Side-chain substitutions in a minibinder against a Methylobacterium hemerythrin domain

The surface this binder covers, on a hemerythrin domain-containing protein from Methylobacterium, is made almost entirely of helices. One end is a hydrophobic patch rich in leucine, the middle is more polar, and the other end presents a tyrosine and a cysteine. The binder, 64 residues long, lays two helices across it.

Target sequence: MSALQSLTYNVVSSLGDGTGIPEAELHDLIARHERLAHLCDQLEACADKLPVWPNEMEAGRLREALEAYVERAAEHEDLLVTQTFGRSLQSPLAEALIHHVDLRHIDDLIHAQDLIAALGTTPTANARISAETFGYMLRCFFAASRQAMVLEELAILMLGHESLTPDGKSLLINGLCRRVA

Starting binder sequence: MSEELRQAILEALQRQYDRLEEIGEPLAAAAGENPEGAAARAEHIEERKRQVLALMEMVREYND

The two are predicted to dock like this:
């Protein structure tokens, strides 16, 4: 039995009559998004200092944070949207939106791997890219990641409108308020 | 779907599109350092822009 099949079965069985997304899953999503938002802030600060390259200690900290992000994403293979709604798509729009959210997440992971590689070299030893190119990579990642988090939270509101409790909706709305600020 | 949520989704997609436009221009400037890699990234960004526009149209046309 695959991990996805087991997760899907357990959610259906534990909820019984379609009470929707478990509140713990929403808390986990919001926590993951807050960690990613903090990483984005760190990367933005790095980009703002260019062409002054991060020193070895700073680069190591950024690399470790990116590696942790990638590692956590691998442990949670599916987005909450995919886990909850991917098997029960009800409209072409819902399917397209879920697919788009998944593609953004995949792109973000690819960009994170590129940043990890870039942070593994120093400008004095063997710089493979210019500060301009590195800044572009940083800004692409944190801007795309911030926007992906907003869209994912909105998609959950749209697709789970009838399944979310008032507390669940409040968690998402509060998260969205922090993202757009 | 409520009209407020529709507009929020359209605004989020528009921001993704605008960011992709802003980021895509420096790729042409960086082509001299790694032209094949820069070209591939630029093509990827253009494809994502097209995908965002298509999704926005689906969101606009959606009837409850």
């Amino acid at each position: 039995m695959s991990a996805l099949q087991s997760l899907t079965y357990n959610v259906v069985s534990s909820l019984g009559d379609g009470t929707g997304i478990p509140e713990a899953e929403l808390h986990d999503l919001i926590a993951r998004h807050e960690r990613l938002a903090h990483l984005c802030d760190q990367l933005e600060a790095c980009a703002d200092k260019l062409p002054v390259w991060p020193n070895e200690m700073e680069a190591g900290r950024l690399r470790e944070a990116l590696e942790a992000y990638v590692e956590r994403a691998a442990e949670h293979e599916d987005l909450l949207v995919t886990q909850t709604f991917g098997r029960s798509l009800q409209s072409p729009l819902a399917e397209a939106l879920i697919h788009h959210v998944d593609l953004r997440h995949i792109d973000d992971l690819i960009h994170a791997q590129d940043l990890i590689a870039a942070l593994g070299t120093t400008p004095t030893a063997n710089a493979r890219i210019s500060a301009e190119t590195f800044g572009y990579m940083l800004r692409c990642f944190f801007a795309a990641s911030r926007q992906a988090m907003v869209l994912e939270e909105l998609a959950i509101l749209m697709l789970g409108h009838e399944s979310l409790t008032p507390d669940g909706k409040s968690l998402l709305i509060n998260g969205l308020c922090r993202r757009v600020a | 779907m409520s009209e407020e949520l529709r507009q929020a989704i359209l605004e989020a997609l528009q921001r993704q599109y605008d960011r992709l436009e802003e980021i895509g221009e420096p790729l042409a400037a960086a082509a001299g350092e790694n032209p094949e890699g820069a070209a591939a990234r630029a093509e990827h960004i253009e494809e994502r822009k097209r995908q965002v526009l298509a999704l926005m149209e689906m969101v606009r046309e959606y009837n409850d």

All the structures and binding effects described here are computed, and none has been measured. Substitutions are always in the binder, and each candidate is compared with the working design, the best sequence up to that point.

With Ile23Met/Met58Leu in place, the target is predicted to be engaged less well than by the starting design. Originally, Ile23 in the binder's first helix rests against the target's Tyr136 and Cys140, while Met58 in its second helix covers the target's Pro92, Leu93 and Ala96. Both replacements stay hydrophobic but change shape. The candidate cannot be placed reliably on the target, so there are no new contacts to explain the loss.

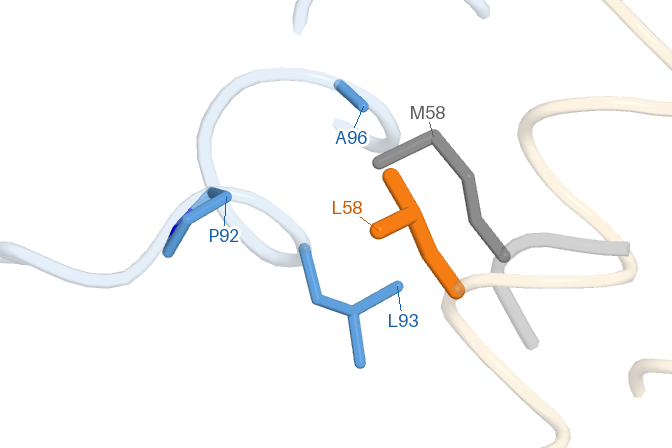
Met58Leu beside target Pro92, Leu93 and Ala96, with the old side chain gray, the new one orange and target residues blue. The close-ups each come from a single predicted structure, whose polar contacts are dashed; the text counts only contacts that most of the models share.

For Ile9Met/Leu55Asp, the computed verdict is that binding is destabilized. Binder Ile9 normally meets the target's Leu154 and Met158, and binder Leu55 lies against its Ala96, Leu97 and His100. No trustworthy pose emerges here either. Burying a carboxylate in place of the leucine is probably costly, though the two substitutions cannot be separated.

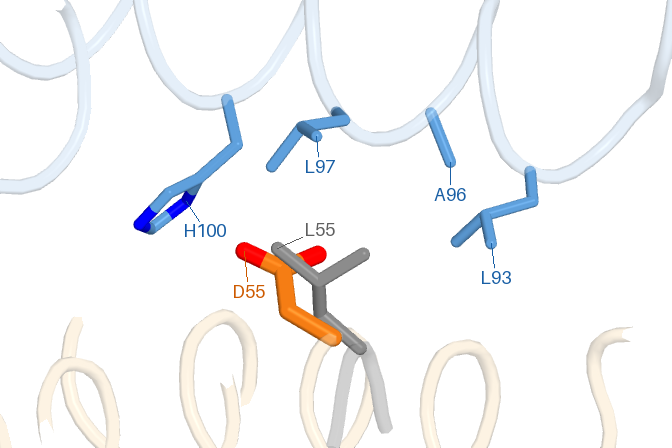
Leu55Asp laid onto the earlier design's pose, with target Leu93, Ala96, Leu97 and His100.

When Ile23Leu/Met58Tyr is introduced, predicted binding weakens. The binder's position is again uncertain, so the fate of its packing around target Tyr136 and Leu93 is unknown. A rigid ring might fit less easily than a flexible methionine at position 58, but the altered branching at 23 could matter as much.

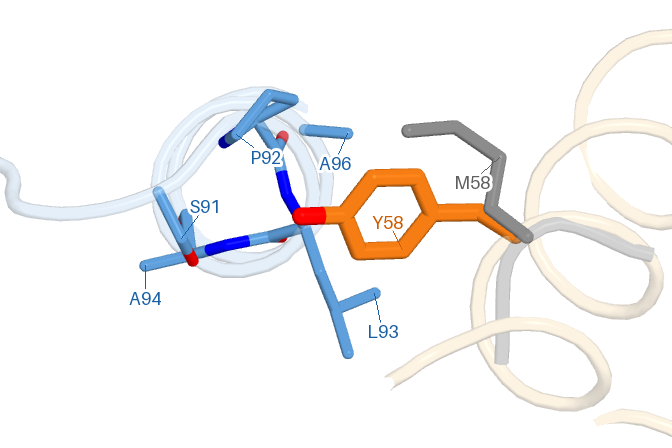
Met58Tyr laid onto the earlier design's pose, near target Pro92, Leu93 and Ala96.

The Gln16Ile/His44Ile candidate may well bind less tightly than the starting design, according to the prediction. Binder Gln16 hydrogen-bonds to the target's His100 and the backbone of its Gln147, whereas binder His44 only grazes target Asp107. There is no dependable new pose, but an isoleucine side chain cannot make those hydrogen bonds, which may explain the loss. The starting sequence remains the working design.

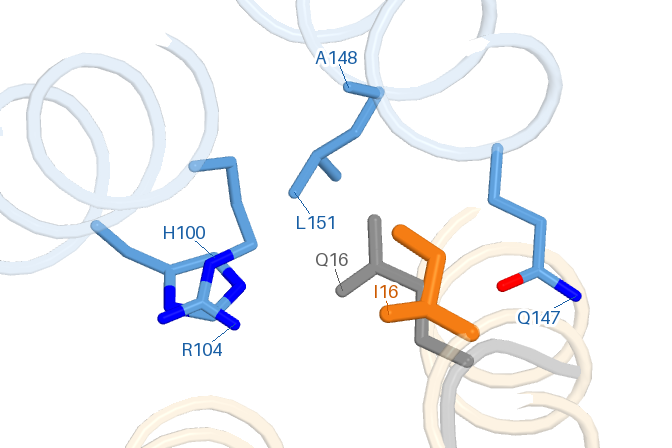
Gln16Ile laid onto the earlier design's pose, with target His100, Arg104 and Gln147.

With Arg19Asn/Ala29Arg in place, the target is engaged far better in the model, and this becomes the working design. Arg19 lay against target Ala143 and Gln147, and the shorter asparagine keeps only the Gln147 contact. Position 29 has no persistent contact before or after. Elsewhere, binder Arg48 no longer sits close to the like charge of target Arg104. Relief of that repulsion may help, but the contacts do not readily explain so large a gain.

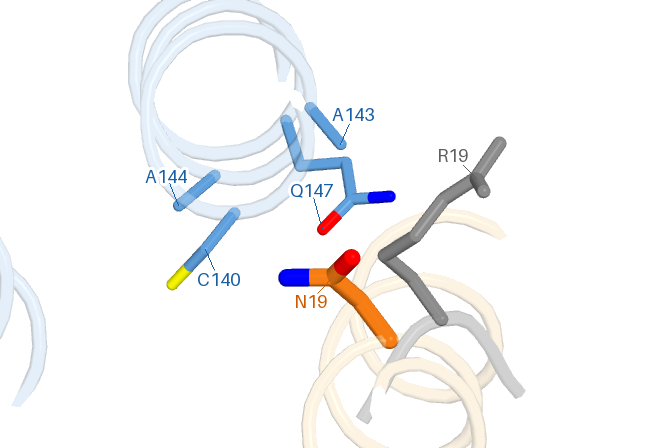
Arg19Asn with target Cys140, Ala143, Ala144 and Gln147.

For Arg15Glu/Ile23Met, the predicted effect on binding is stabilizing, and both are carried forward. Glu15 keeps the arginine's packing and backbone hydrogen bond with target Gln147. Met23 touches target Cys140, where isoleucine also reached Tyr136. Since neither adds a contact, the charge reversal at 15 is a possible cause, although it is not tested alone.

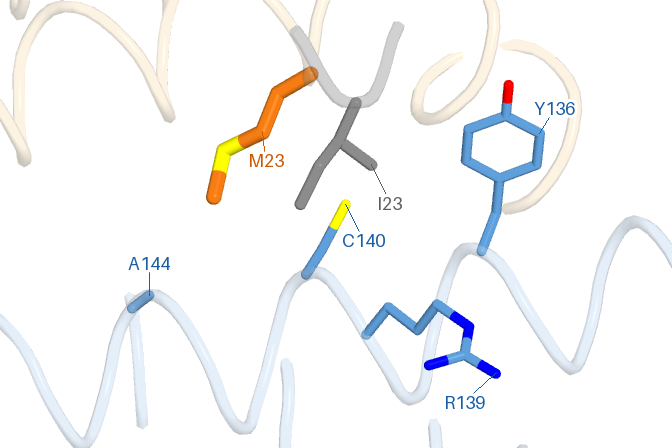
Ile23Met with target Tyr136, Arg139, Cys140 and Ala144.

When Gln16Ala/Met23Ile goes into the working design, computed binding is greatly weakened. Ala16 loses the hydrogen bond to target His100 and only brushes the target's Arg104 and Gln147. Ile23 regains target Tyr136 alongside Cys140. Isoleucine served at 23 in earlier working designs, so I suspect mainly the missing glutamine.

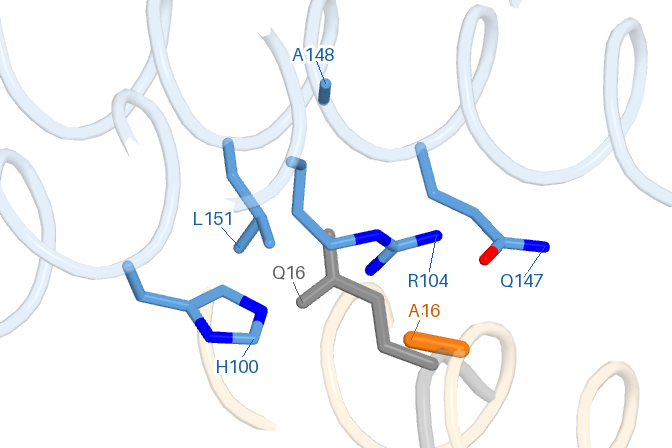
Gln16Ala with target His100, Arg104 and Gln147.

The Ala8Val/Leu55Lys candidate is expected to bind far less tightly than the working design. Val8 lacks alanine's contact with target Leu154, and Lys55 leaves the target's Ala96, Leu97 and His100 for its His99. The whole binder shifts, its Ile9 moving from target Leu154 and Met158 to Leu93 and Leu97. A charge that cannot settle into the leucine's largely hydrophobic site could drive such a rearrangement.

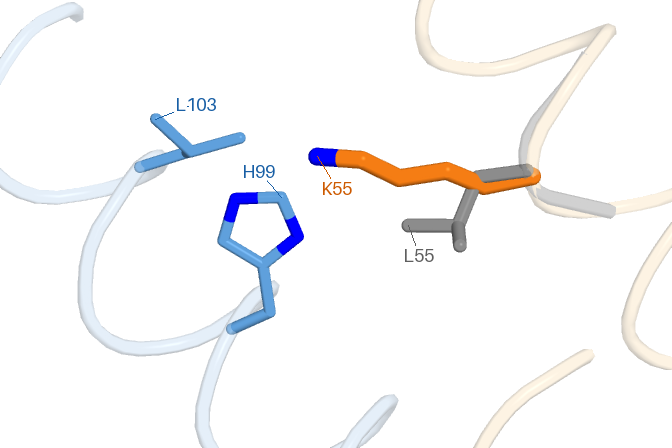
Leu55Lys with target His99 and Leu103, the old binder laid onto the new pose.

With Gln16Asn/Leu55His in place, predicted engagement of the target is far worse. Asn16 still hydrogen-bonds to target His100 and also leans on Arg104. His55 keeps target Ala96 and His100, even hydrogen-bonding to the latter, but loses Leu97, and binder Asn19 comes away from target Gln147. Hydrogen bonding to that histidine is apparently not enough. Glutamine's reach, leucine's hydrophobic fit or both seem to matter.

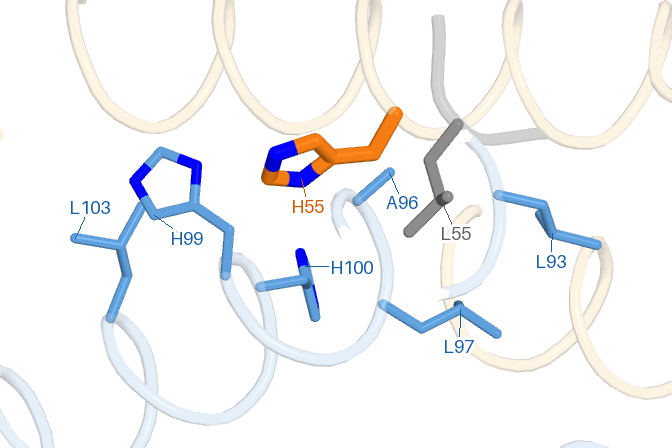
Leu55His with target Ala96, Leu97, His100 and their neighbors.

For Ala12Leu/Arg41Lys, the modelled verdict is strongly destabilizing. Ala12 lightly touches the target's Val150, Leu151 and Leu154, while leucine presses on its Val150, Leu154 and Val180. Position 41 trades a glancing contact with target Asp114 for packing on Tyr136. The pose shifts, however, breaking the hydrogen bonds from binder Glu15 and Gln16 to target Gln147 and His100, respectively. Extra bulk at 12 may lever the helix out of place, gaining local packing at the expense of the polar middle.

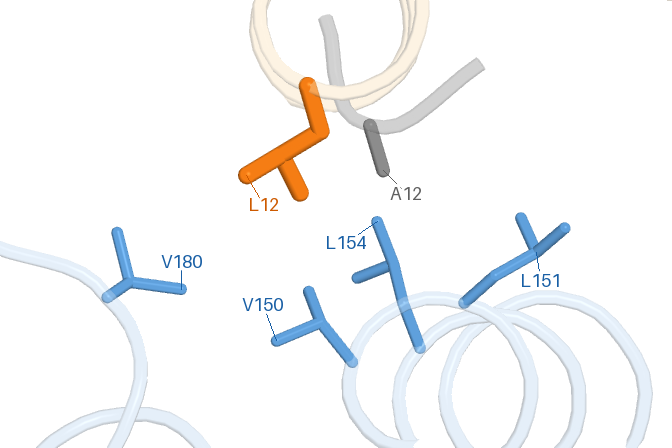
Ala12Leu with target Val150, Leu151, Leu154 and Val180.

When Glu15Arg/Arg48Met is introduced, predicted binding falls sharply. Arg15 makes only marginal contact with target Gln147, without the backbone hydrogen bond that Glu15 had. Arg48 lay on target Leu103 and formed a salt bridge with Asp107, whereas Met48 simply rests on target Arg104. Each substitution removes a polar interaction, and either could account for the drop.

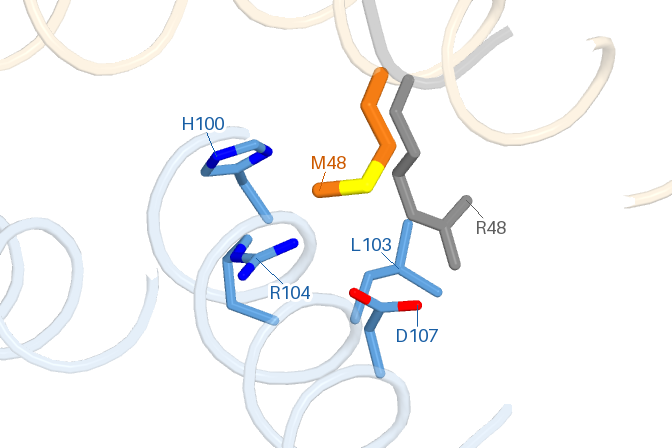
Arg48Met with target His100, Leu103, Arg104 and Asp107.

The Ile9Val/Glu15Asp candidate may well bind about as tightly as the working design, by the computation, and is not carried forward. Valine only skims the target's Leu151, Leu154 and Met158, where isoleucine packed against the last two. Asp15 preserves the negative charge and both interactions with target Gln147. Together, these modest shortenings seem to be tolerated.

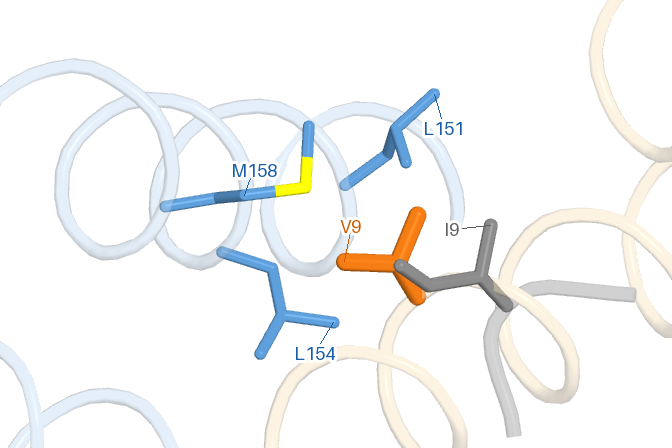
Ile9Val with target Leu151, Leu154 and Met158.

With Met23Phe/Met58Ile in place, the target is predicted to be engaged about as well, so the working design stands. Phe23 extends the contact from target Cys140 to Tyr136 and Arg139, and binder Arg41 gains a salt bridge to target Asp114. Ile58 keeps target Leu93 but gives up Pro92 and Ala96. A gain at one end may offset a loss at the other, or both may matter little.

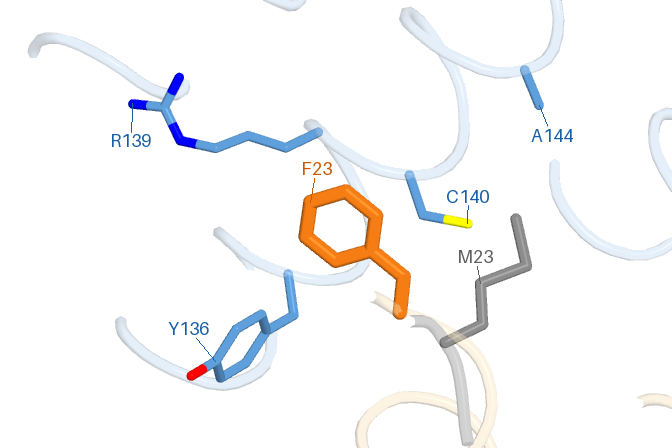
Met23Phe with target Tyr136, Arg139, Cys140 and Ala144.

For Pro26Leu/Ala30Ile, the computed effect is stabilizing, and the pair joins the working design. Leu26 rests on target Tyr136, as proline did. Ala30 reached only target Thr133, while isoleucine also covers Glu132 and Tyr136. Farther along, binder Met23 gains target Arg139, and binder Gln16 gains target Arg104 and Gln147. Fuller packing around the tyrosine is a plausible cause, as is removing a proline from within a helix, where it interrupts backbone hydrogen bonding.

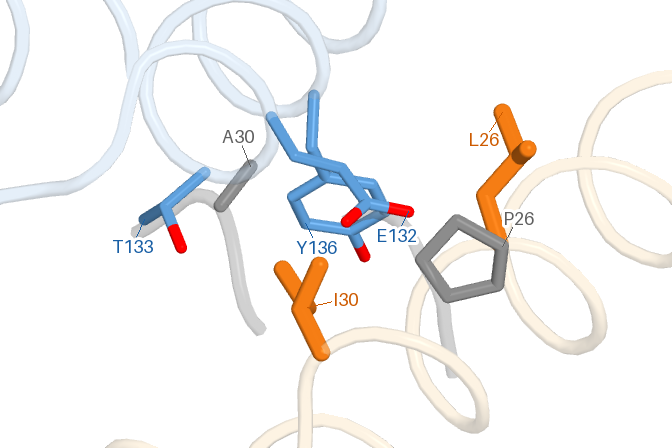
Pro26Leu/Ala30Ile with target Glu132, Thr133 and Tyr136, the old binder laid onto the new pose.

When Leu5Lys/Leu55Val is introduced, modelled binding is much weaker. Leu5 touched the target's Leu157 and Met158, and lysine retains only Met158. Val55 keeps target Ala96 but loses Leu97 and His100. The pose shifts, bringing binder Arg48 near the positive charge of target Arg104 again. Hydrophobic character without sufficient length may be inadequate at 55, though the lysine could share the blame.

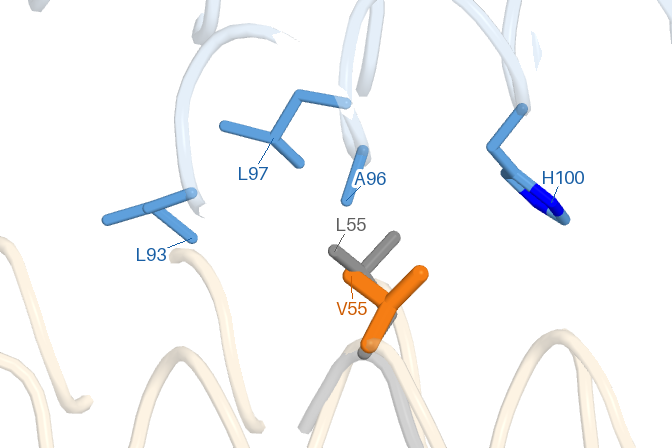
Leu55Val with target Leu93, Ala96, Leu97 and His100.

The Ala8Leu/Leu20Phe candidate is expected to bind about as tightly as the working design, which stays as it is. Leu8 meets target Leu154 just as alanine did, and Phe20 lies against target Arg104, which leucine scarcely reached. There seems to be room for both larger side chains, with no clear net benefit.

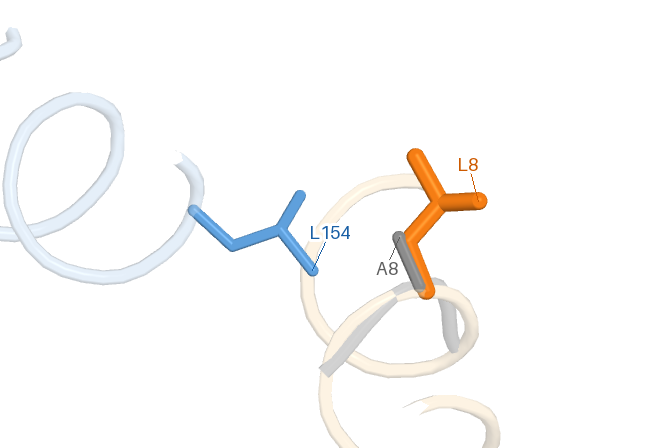
Ala8Leu with target Leu154.

With Met23Tyr/Glu33Leu in place, the target is engaged less well in the prediction. Met23 lay across the target's Tyr136, Arg139 and Cys140. Tyrosine keeps Cys140 but turns to target His111 and hydrogen-bonds to Asp114. Leu33 gives up glutamate's hydrogen bonds to target Ser130 and Thr133 for faint contacts with Asp114 and Met137. The new interactions probably fail to repay those lost, and the pair is not kept.

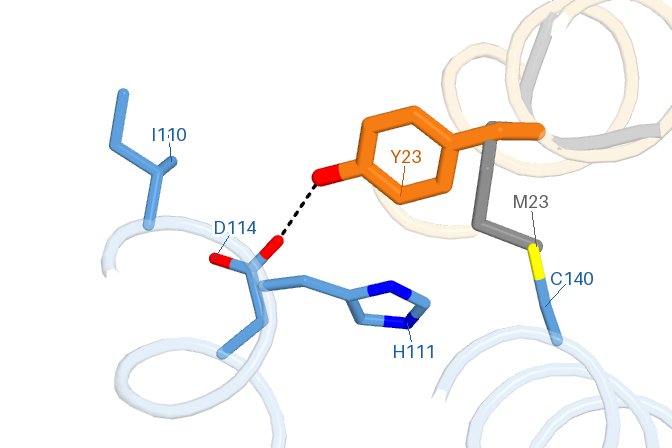
Met23Tyr with target Ile110, His111, Asp114 and Cys140, the old binder laid onto the new pose.

The best design of the series carries Arg15Glu/Arg19Asn/Ile23Met/Pro26Leu/Ala29Arg/Ala30Ile. It is predicted to bind far better than the starting sequence, and its interface is modelled with confidence.

Final binder sequence: MSEELRQAILEALQEQYDNLEEMGELLARIAGENPEGAAARAEHIEERKRQVLALMEMVREYND

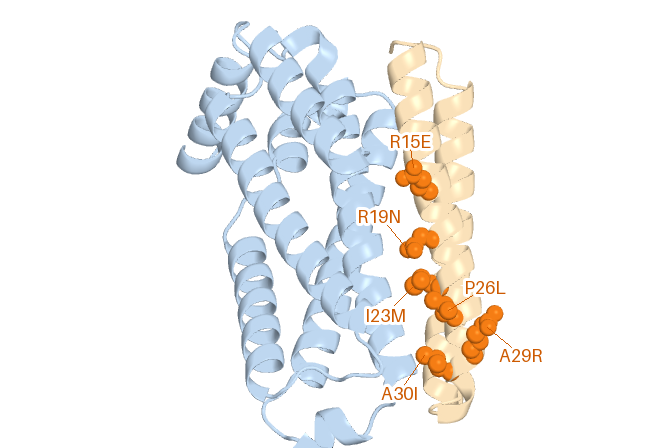
The final complex, with the target pale blue, the binder pale orange and side chains that differ from the start as orange spheres.

The predictions favor a binder with hydrophobic packing at both ends and polar interactions between them. At the leucine-rich end, binder Leu5, Ile9 and Leu13 cover the target's Leu151, Leu154, Leu157 and Met158, while binder Leu55, Met58 and Tyr62 cover the target surface from Pro92 to His100. Leucine looks the safest choice at 55, since candidates with aspartate, lysine, histidine or valine there all fare worse.

In the middle, the models favor glutamine at binder position 16, facing target His100, with an acidic residue at 15 and asparagine at 19 beside target Gln147. Binder His44 and Arg48 pair with target Asp107, and binder Arg41 with target Asp114. Around target Tyr136, the preference is for sizeable nonpolar side chains at binder positions 23, 26, 27 and 30, bordered by binder Glu33 hydrogen-bonding to target Ser130 and Thr133.

Binder positions 8, 9 and 20 appear to tolerate some variation in hydrophobic size. The predictions argue against added bulk at 12, a charge at 5, replacing Gln16 or Leu55, and exchanging the charged side chains at 33 or 48 for nonpolar ones. Because every candidate changes two residues at once, each of these single-position preferences remains an inference.